Mutating a two-helix minibinder against a Solanum protein

How can a small protein cover greasy side chains on its target while also satisfying the polar groups around them? This mostly helical site mixes alanine, leucine and aromatic rings with charged and amide side chains, so a binder must match both shape and chemistry. The target is a reverse transcriptase zinc-binding domain-containing protein from Solanum, possibly just one domain of it.

Target sequence: MCKAEPETHQHLVFACSVANVIWQRLLQWLSITRSSAGWIEEIEWATLHANSKSIQDEVYRMTLATTLYYIWQERNHRIFQQKERSIEEIIKEIIQEIHFSSSMNPRLASVMHKLNFYP

Starting binder: QIRREILMRLFIQLIYDLIDNPLQKVEKARESGDPEDVEEVFDDLLEELDEILEEIDEEFAELD

Every structure and every change in binding described here is a computational prediction, with no measurement to confirm it. A script chooses the mutations and applies them to the running best, which is initially the starting binder.

1. Q: Binder R30 touches target L48 and hydrogen-bonds to its backbone, D50 hydrogen-bonds to target H9, and F60 rests on target Q73, N76 and H77. Relative to the running best, is the R30T/D50L/F60Q mutant predicted to bind more tightly or more loosely? A: Far more loosely. No reliable pose emerges. Leucine cannot make aspartate's hydrogen bond, which may matter, but any of the mutations could be responsible.

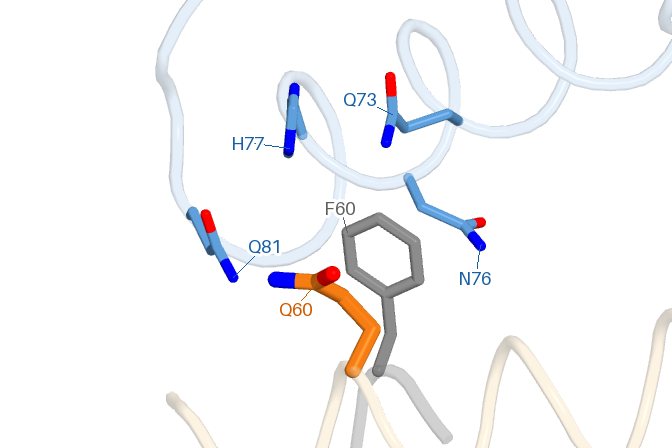
F60Q, laid onto the earlier pose near target Q73, N76, H77 and Q81, with the old side chain gray, the new one orange and target residues blue. Each close-up shows one of several predicted models, with close polar atoms joined by dashes; a bond that most other predictions lack is treated as absent in the text.

2. Q: Binder I12 sits against target A65, T66 and Y69. Binder D57 touches target W72, hydrogen-bonds to W72 and N76, and forms a salt bridge with R75. How would I12F with D57M change engagement with the target? A: It is predicted to weaken greatly, leaving the pose uncertain. A ring may crowd isoleucine's space, and methionine cannot reproduce the carboxylate's polar bonds.

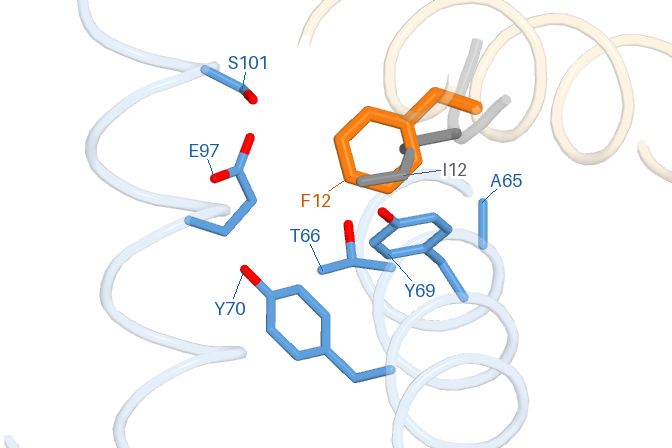
I12F beside target A65, T66, Y69 and Y70.

3. Q: Binder R30 contacts target L48, L46 contacts target I40, and F60 contacts target Q73, N76 and H77. Would R30I, L46Y and F60H likely compromise the binder's hold? A: Yes, the predicted hold is far poorer. Without a trustworthy pose, there are no contacts to explain why.

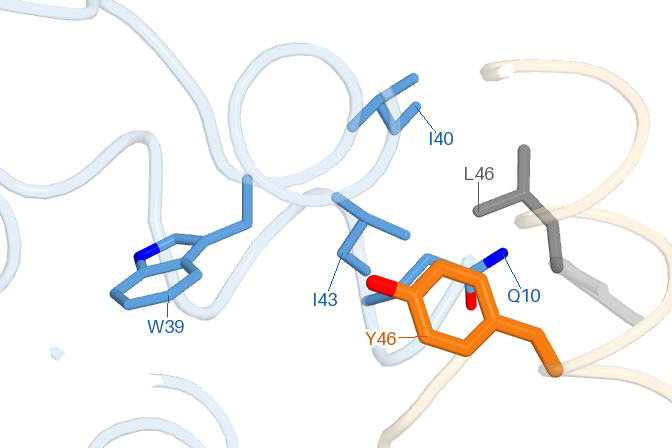
L46Y, laid onto the earlier pose near target Q10, W39, I40 and I43.

4. Q: Binder L23 touches target N51, and R30 hydrogen-bonds to the backbone of target L48. Is this binder improved by L23M and R30Y? A: It appears not; predicted binding is about the same, and the running best stays. M23 still touches target N51, while Y30 finds no lasting partner. Arginine's link to that backbone therefore seems dispensable.

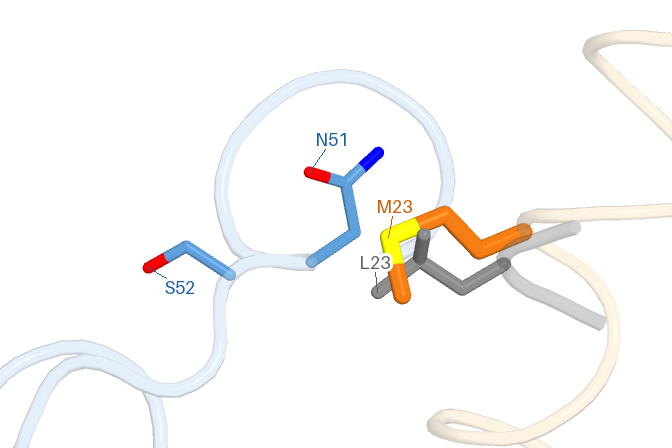
L23M beside target N51 and S52.

5. Q: Binder L45 leans on target I43, while L53 lies against target W72 and shares a backbone hydrogen bond with it. Is the L45F/L53S mutant expected to be a tighter or a looser binder? A: Looser, with no dependable pose. Serine offers little surface to cover a tryptophan, although the added bulk at binder position 45 could also be the cause.

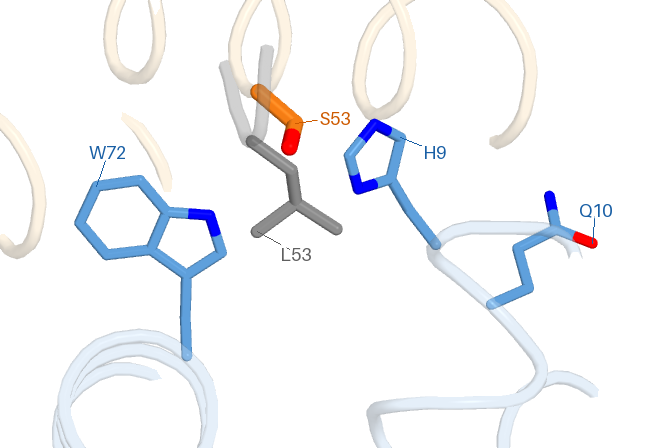
L53S near target H9, Q10 and W72.

6. Q: Binder R30 reaches target L48, and D57 bonds with target W72, R75 and N76. How would R30Y with D57Q change engagement? A: Modelled engagement weakens greatly, and the binder cannot be placed with confidence. Since R30Y is tolerated in mutant 4, suspicion falls on D57Q. Glutamine is polar, but it is longer than aspartate and uncharged, so it may not fit the same hydrogen-bonding network.

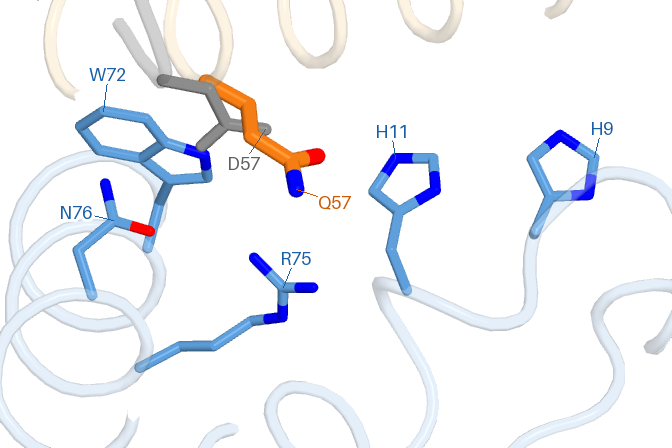
D57Q near target W72, R75 and N76.

7. Q: Binder L45 meets target I43, and L53 meets target W72. Would L45R and L53M likely compromise the hold? A: Yes, severely in the prediction, which gives no reliable pose. A charge beside target I43 may be costly, and flexible methionine may cover W72 less well, but these effects cannot be separated.

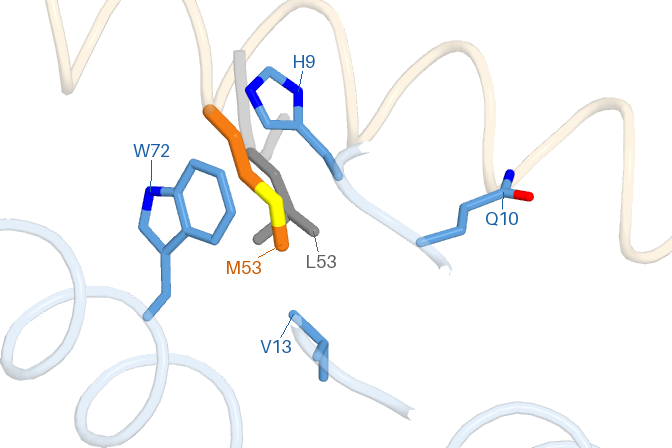
L53M near target H9, Q10, V13 and W72.

8. Q: Binder M8 lies on target Y69 and Y70, and L53 on target W72. Is the binder improved by M8R and L53F? A: It appears not; predicted binding hardly moves, so neither mutation is kept. R8 retains the tyrosine contacts, hydrogen-bonds to target Y70 and forms a salt bridge with E97. F53 stays against target W72 but loses the backbone hydrogen bond. New polar bonds may only repay the cost of shedding water.

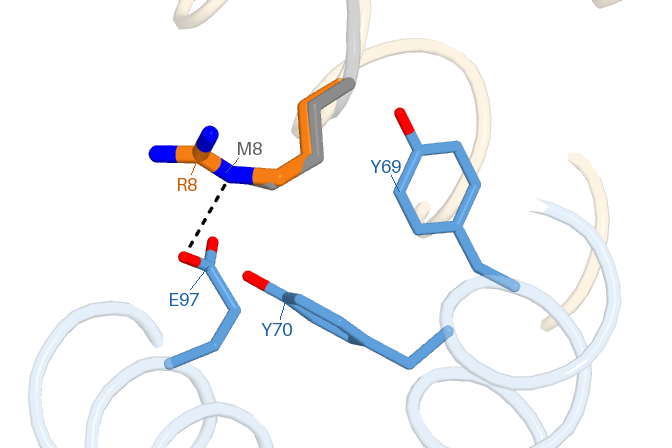
M8R beside target Y69, Y70 and E97.

9. Q: Binder I12 fits against target A65, T66 and Y69, and F60 against target Q73, N76 and H77. Is the I12T/F60L mutant predicted to bind more tightly or more loosely? A: More loosely, and in a different pose. T12 has no persistent target contact, and L60 now touches target Y69. Smaller, more polar threonine may fail to anchor the first helix, though F60L could contribute.

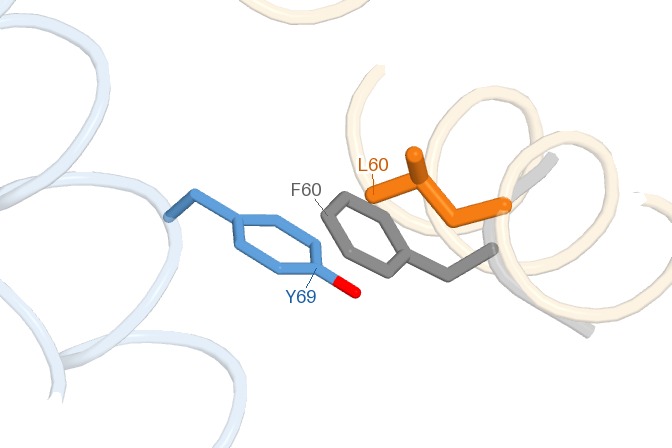
F60L beside target Y69, with the old binder laid onto the new pose.

10. Q: Binder D20 forms a salt bridge with target R61, L46 touches target I40, and L53 lies on target W72. How would D20T, L46Q and L53F change engagement? A: It is predicted to strengthen, and this mutant becomes the running best. T20 hydrogen-bonds to target R61 and makes a backbone hydrogen bond with N51. Q46 still touches target I40, and F53 keeps both packing and backbone bonding with W72. Binder I19 gains contacts with target A46 and T47, while binder R30 stops packing on L48. Closer seating near target N51 may help, but no single mutation can be credited.

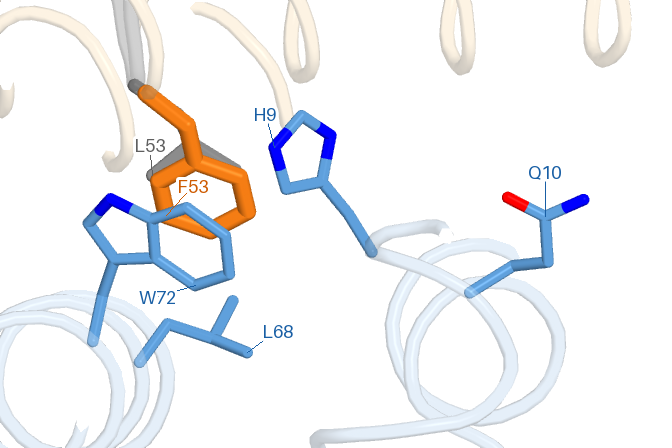
L53F near target H9, Q10, L68 and W72.

11. Q: Binder Y16 lies on target R61 and M62 and hydrogen-bonds to R61, while L45 touches target I43. Would Y16M and L45Y likely compromise the hold? A: Yes, the computed hold is much weaker. M16 keeps only target M62, and Y45 remains on I43. Binder F53 gains target L68, but binder I15 loses it, and I19 leaves target A46 and T47. Removing the ring beside R61, or enlarging binder position 45, may unseat the first helix.

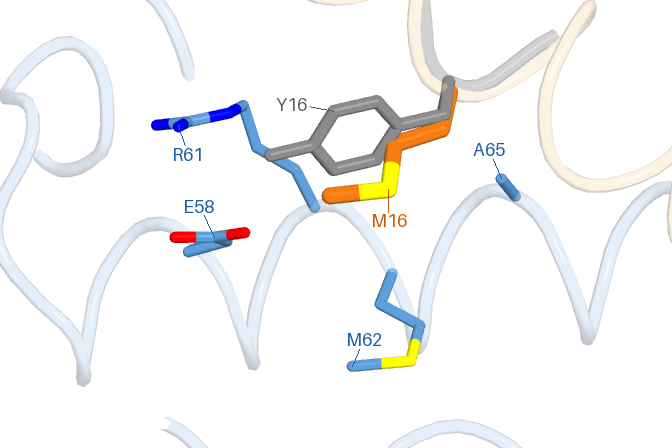
Y16M near target E58, R61, M62 and A65.

12. Q: Binder I15 touches target A65, L68 and Y69, and F60 now rests on target N76, H77, F80 and Q81. Is the binder improved by I15L and F60N? A: It appears so; predicted binding improves, and both mutations pass into the running best. L15 keeps the same neighbours, while N60 touches target N76 and makes a backbone hydrogen bond with Q81. Leucine generally favors a helix, and an amide may suit this largely polar edge; either could explain the gain.

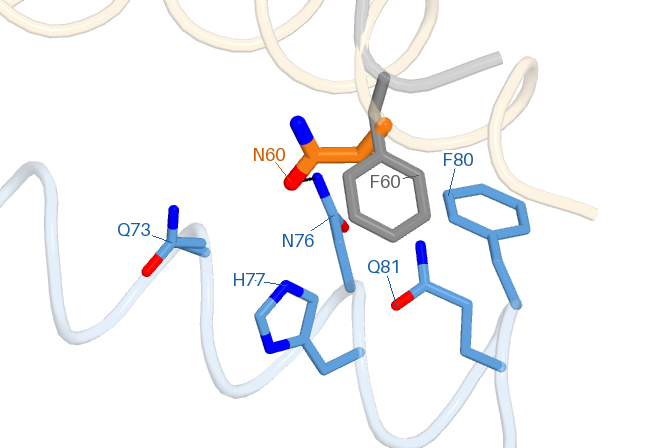
F60N near target Q73, N76, H77, F80 and Q81.

13. Q: Binder F42 spans target E44, T47 and L48, while D64, at the binder's tail, has no regular partner. Is the F42I/D64H mutant expected to be tighter or looser? A: Much looser. I42 reaches only target E44, and H64 stays unengaged. Binder I19 loses target A46 and T47, and T20 loses N51, although R30 regains target L48 and N60 bonds to Q73. The lost aromatic surface is the likelier cause, but it is not tested alone.

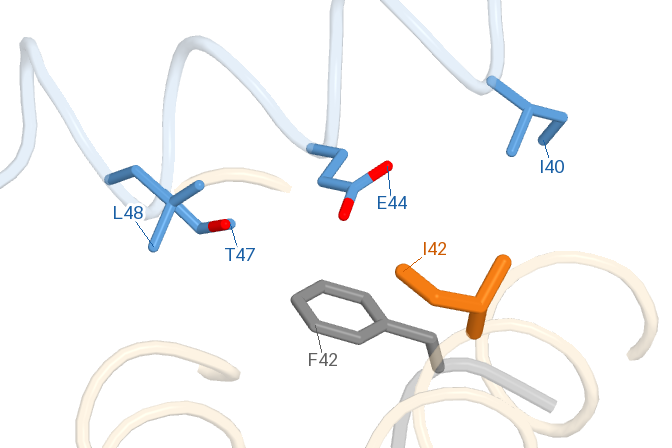
F42I near target I40, E44, T47 and L48.

14. Q: Binder F11 rests on target Y69, and N60 contacts target N76 and Q81. How would F11Y with N60Y change engagement? A: Predicted engagement is essentially unchanged, and the running best stands. Y11 stays on target Y69, while Y60 lies on Q73, N76 and H77 and hydrogen-bonds to H77. Both sites seem to have room for a ring bearing a hydroxyl.

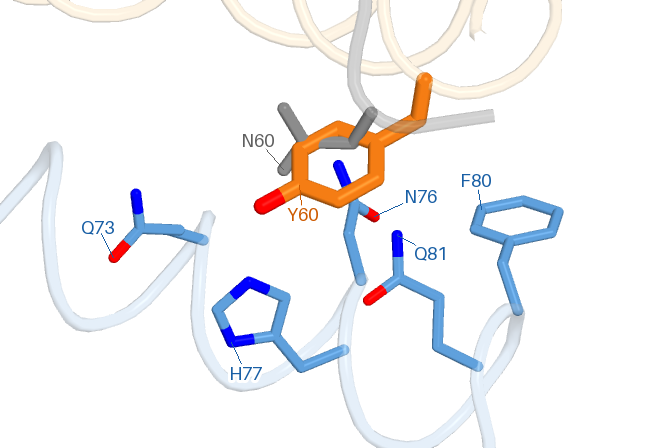
N60Y near target Q73, N76, H77, F80 and Q81.

15. Q: Binder L15 nestles against target A65, L68 and Y69, and D64 makes no lasting contact. Would L15Y and D64H likely compromise the hold? A: Yes, the predicted loss is large. The pose shifts, Y15 moves to target R61, and H64 remains unpartnered. Binder M8 and F11 leave target Y69, and M8 also leaves Y70, while F53 picks up L68 and Y69 and F42 picks up I40. Tyrosine is probably too large for leucine's slot, though D64H, shared with mutant 13, cannot be cleared.

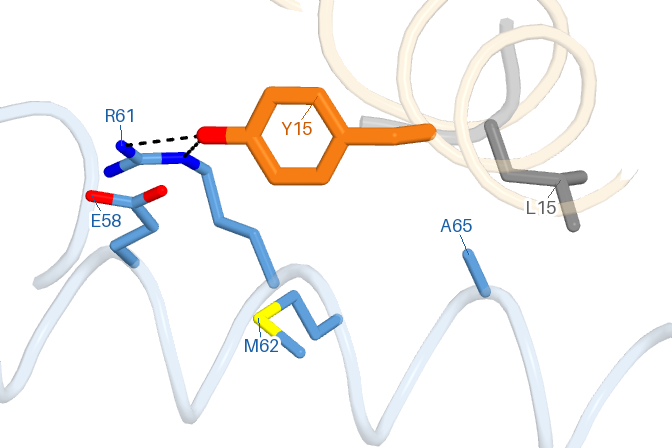
L15Y near target E58, R61, M62 and A65, with the old binder laid onto the new pose.

16. Q: Binder F11 touches target Y69. Binder I19 packs against target A46, R61, L64 and A65 and shares a backbone hydrogen bond with T47. Is the binder improved by F11R and I19W? A: It appears not; predicted binding worsens sharply. R11 still touches target Y69, while W19 keeps L64 and A65 but otherwise turns to W39, I43 and L68. Despite new contacts at binder F42 and Q46, T20 loses target N51, V26 loses L48 and F42 loses T47. The bulky indole may wedge the helices apart, or arginine may be a poor substitute for the ring.

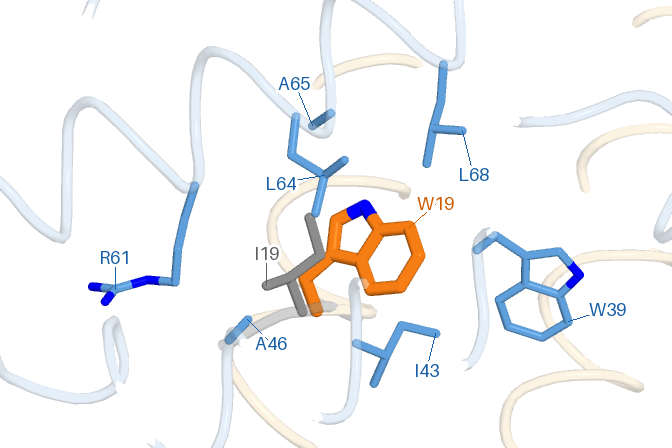
I19W among target W39, I43, A46, R61, L64, A65 and L68.

17. Q: Binder P22 touches target T47, and E27 has no steady partner. Is the P22E/E27K mutant predicted to bind more tightly or more loosely? A: More tightly, so it becomes the running best. E22 has no lasting contact, and K27 only grazes target T47 and N51. The pose shifts, bringing binder L23 onto target I43 and A46, with a backbone hydrogen bond to N51. Binder Y16 loses its hydrogen bond to target R61, and I19 leaves A46 and T47. The benefit looks indirect, perhaps because removing proline lets the helix settle differently.

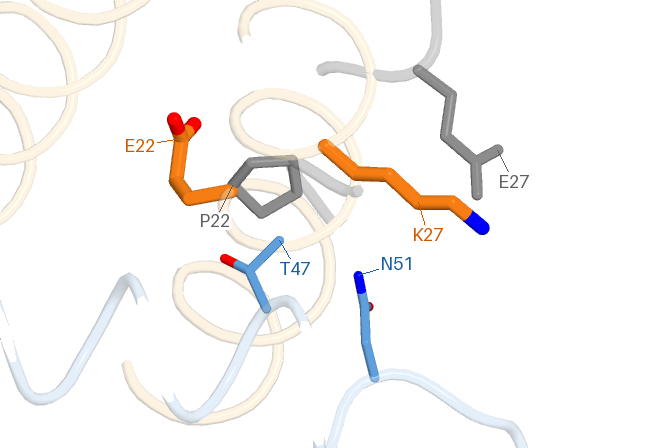
P22E and E27K near target T47 and N51.

The best design overall is mutant 17, which carries I15L, D20T, P22E, E27K, L46Q, L53F and F60N. It is predicted to bind far better than the starting binder, with a confidently modelled interface.

Final binder: QIRREILMRLFIQLLYDLITNELQKVKKARESGDPEDVEEVFDDLQEELDEIFEEIDEENAELD

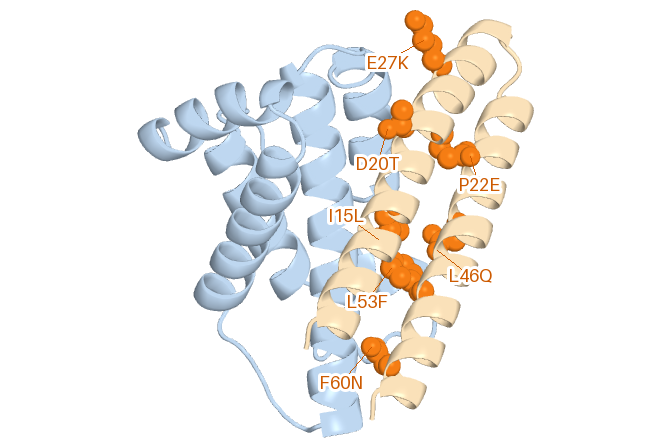
The final complex, with the target pale blue, the binder pale orange and side chains that differ from the start as orange spheres.

What does this target want? Because the mutations always come in groups, each preference is an inference. Along the first helix, the predictions favor medium-sized hydrophobic side chains at binder positions 12, 15 and 19, covering target L64, A65, T66 and Y69. They favor flanking rings at binder 11, against target Y69, and 16, against R61 and M62. Further along, the preferred design has threonine at 20 bonding to target R61, no proline at 22, and leucine at 23 reaching target I43 and A46.

On the second helix, the predictions favor phenylalanine at binder 42 and leucine at 45 near target I43, a large hydrophobe at 53 against target W72, and aspartate at 57 bonding to W72 and N76. Binder D50 keeps its hydrogen bond to target H9. Position 60 appears to accept asparagine or tyrosine, and positions 8 and 30 show some latitude.

The predictions argue against large rings at binder 12, 15, 19 or 45, smaller side chains at 12, 42 or 53, and replacing D57 with methionine or glutamine.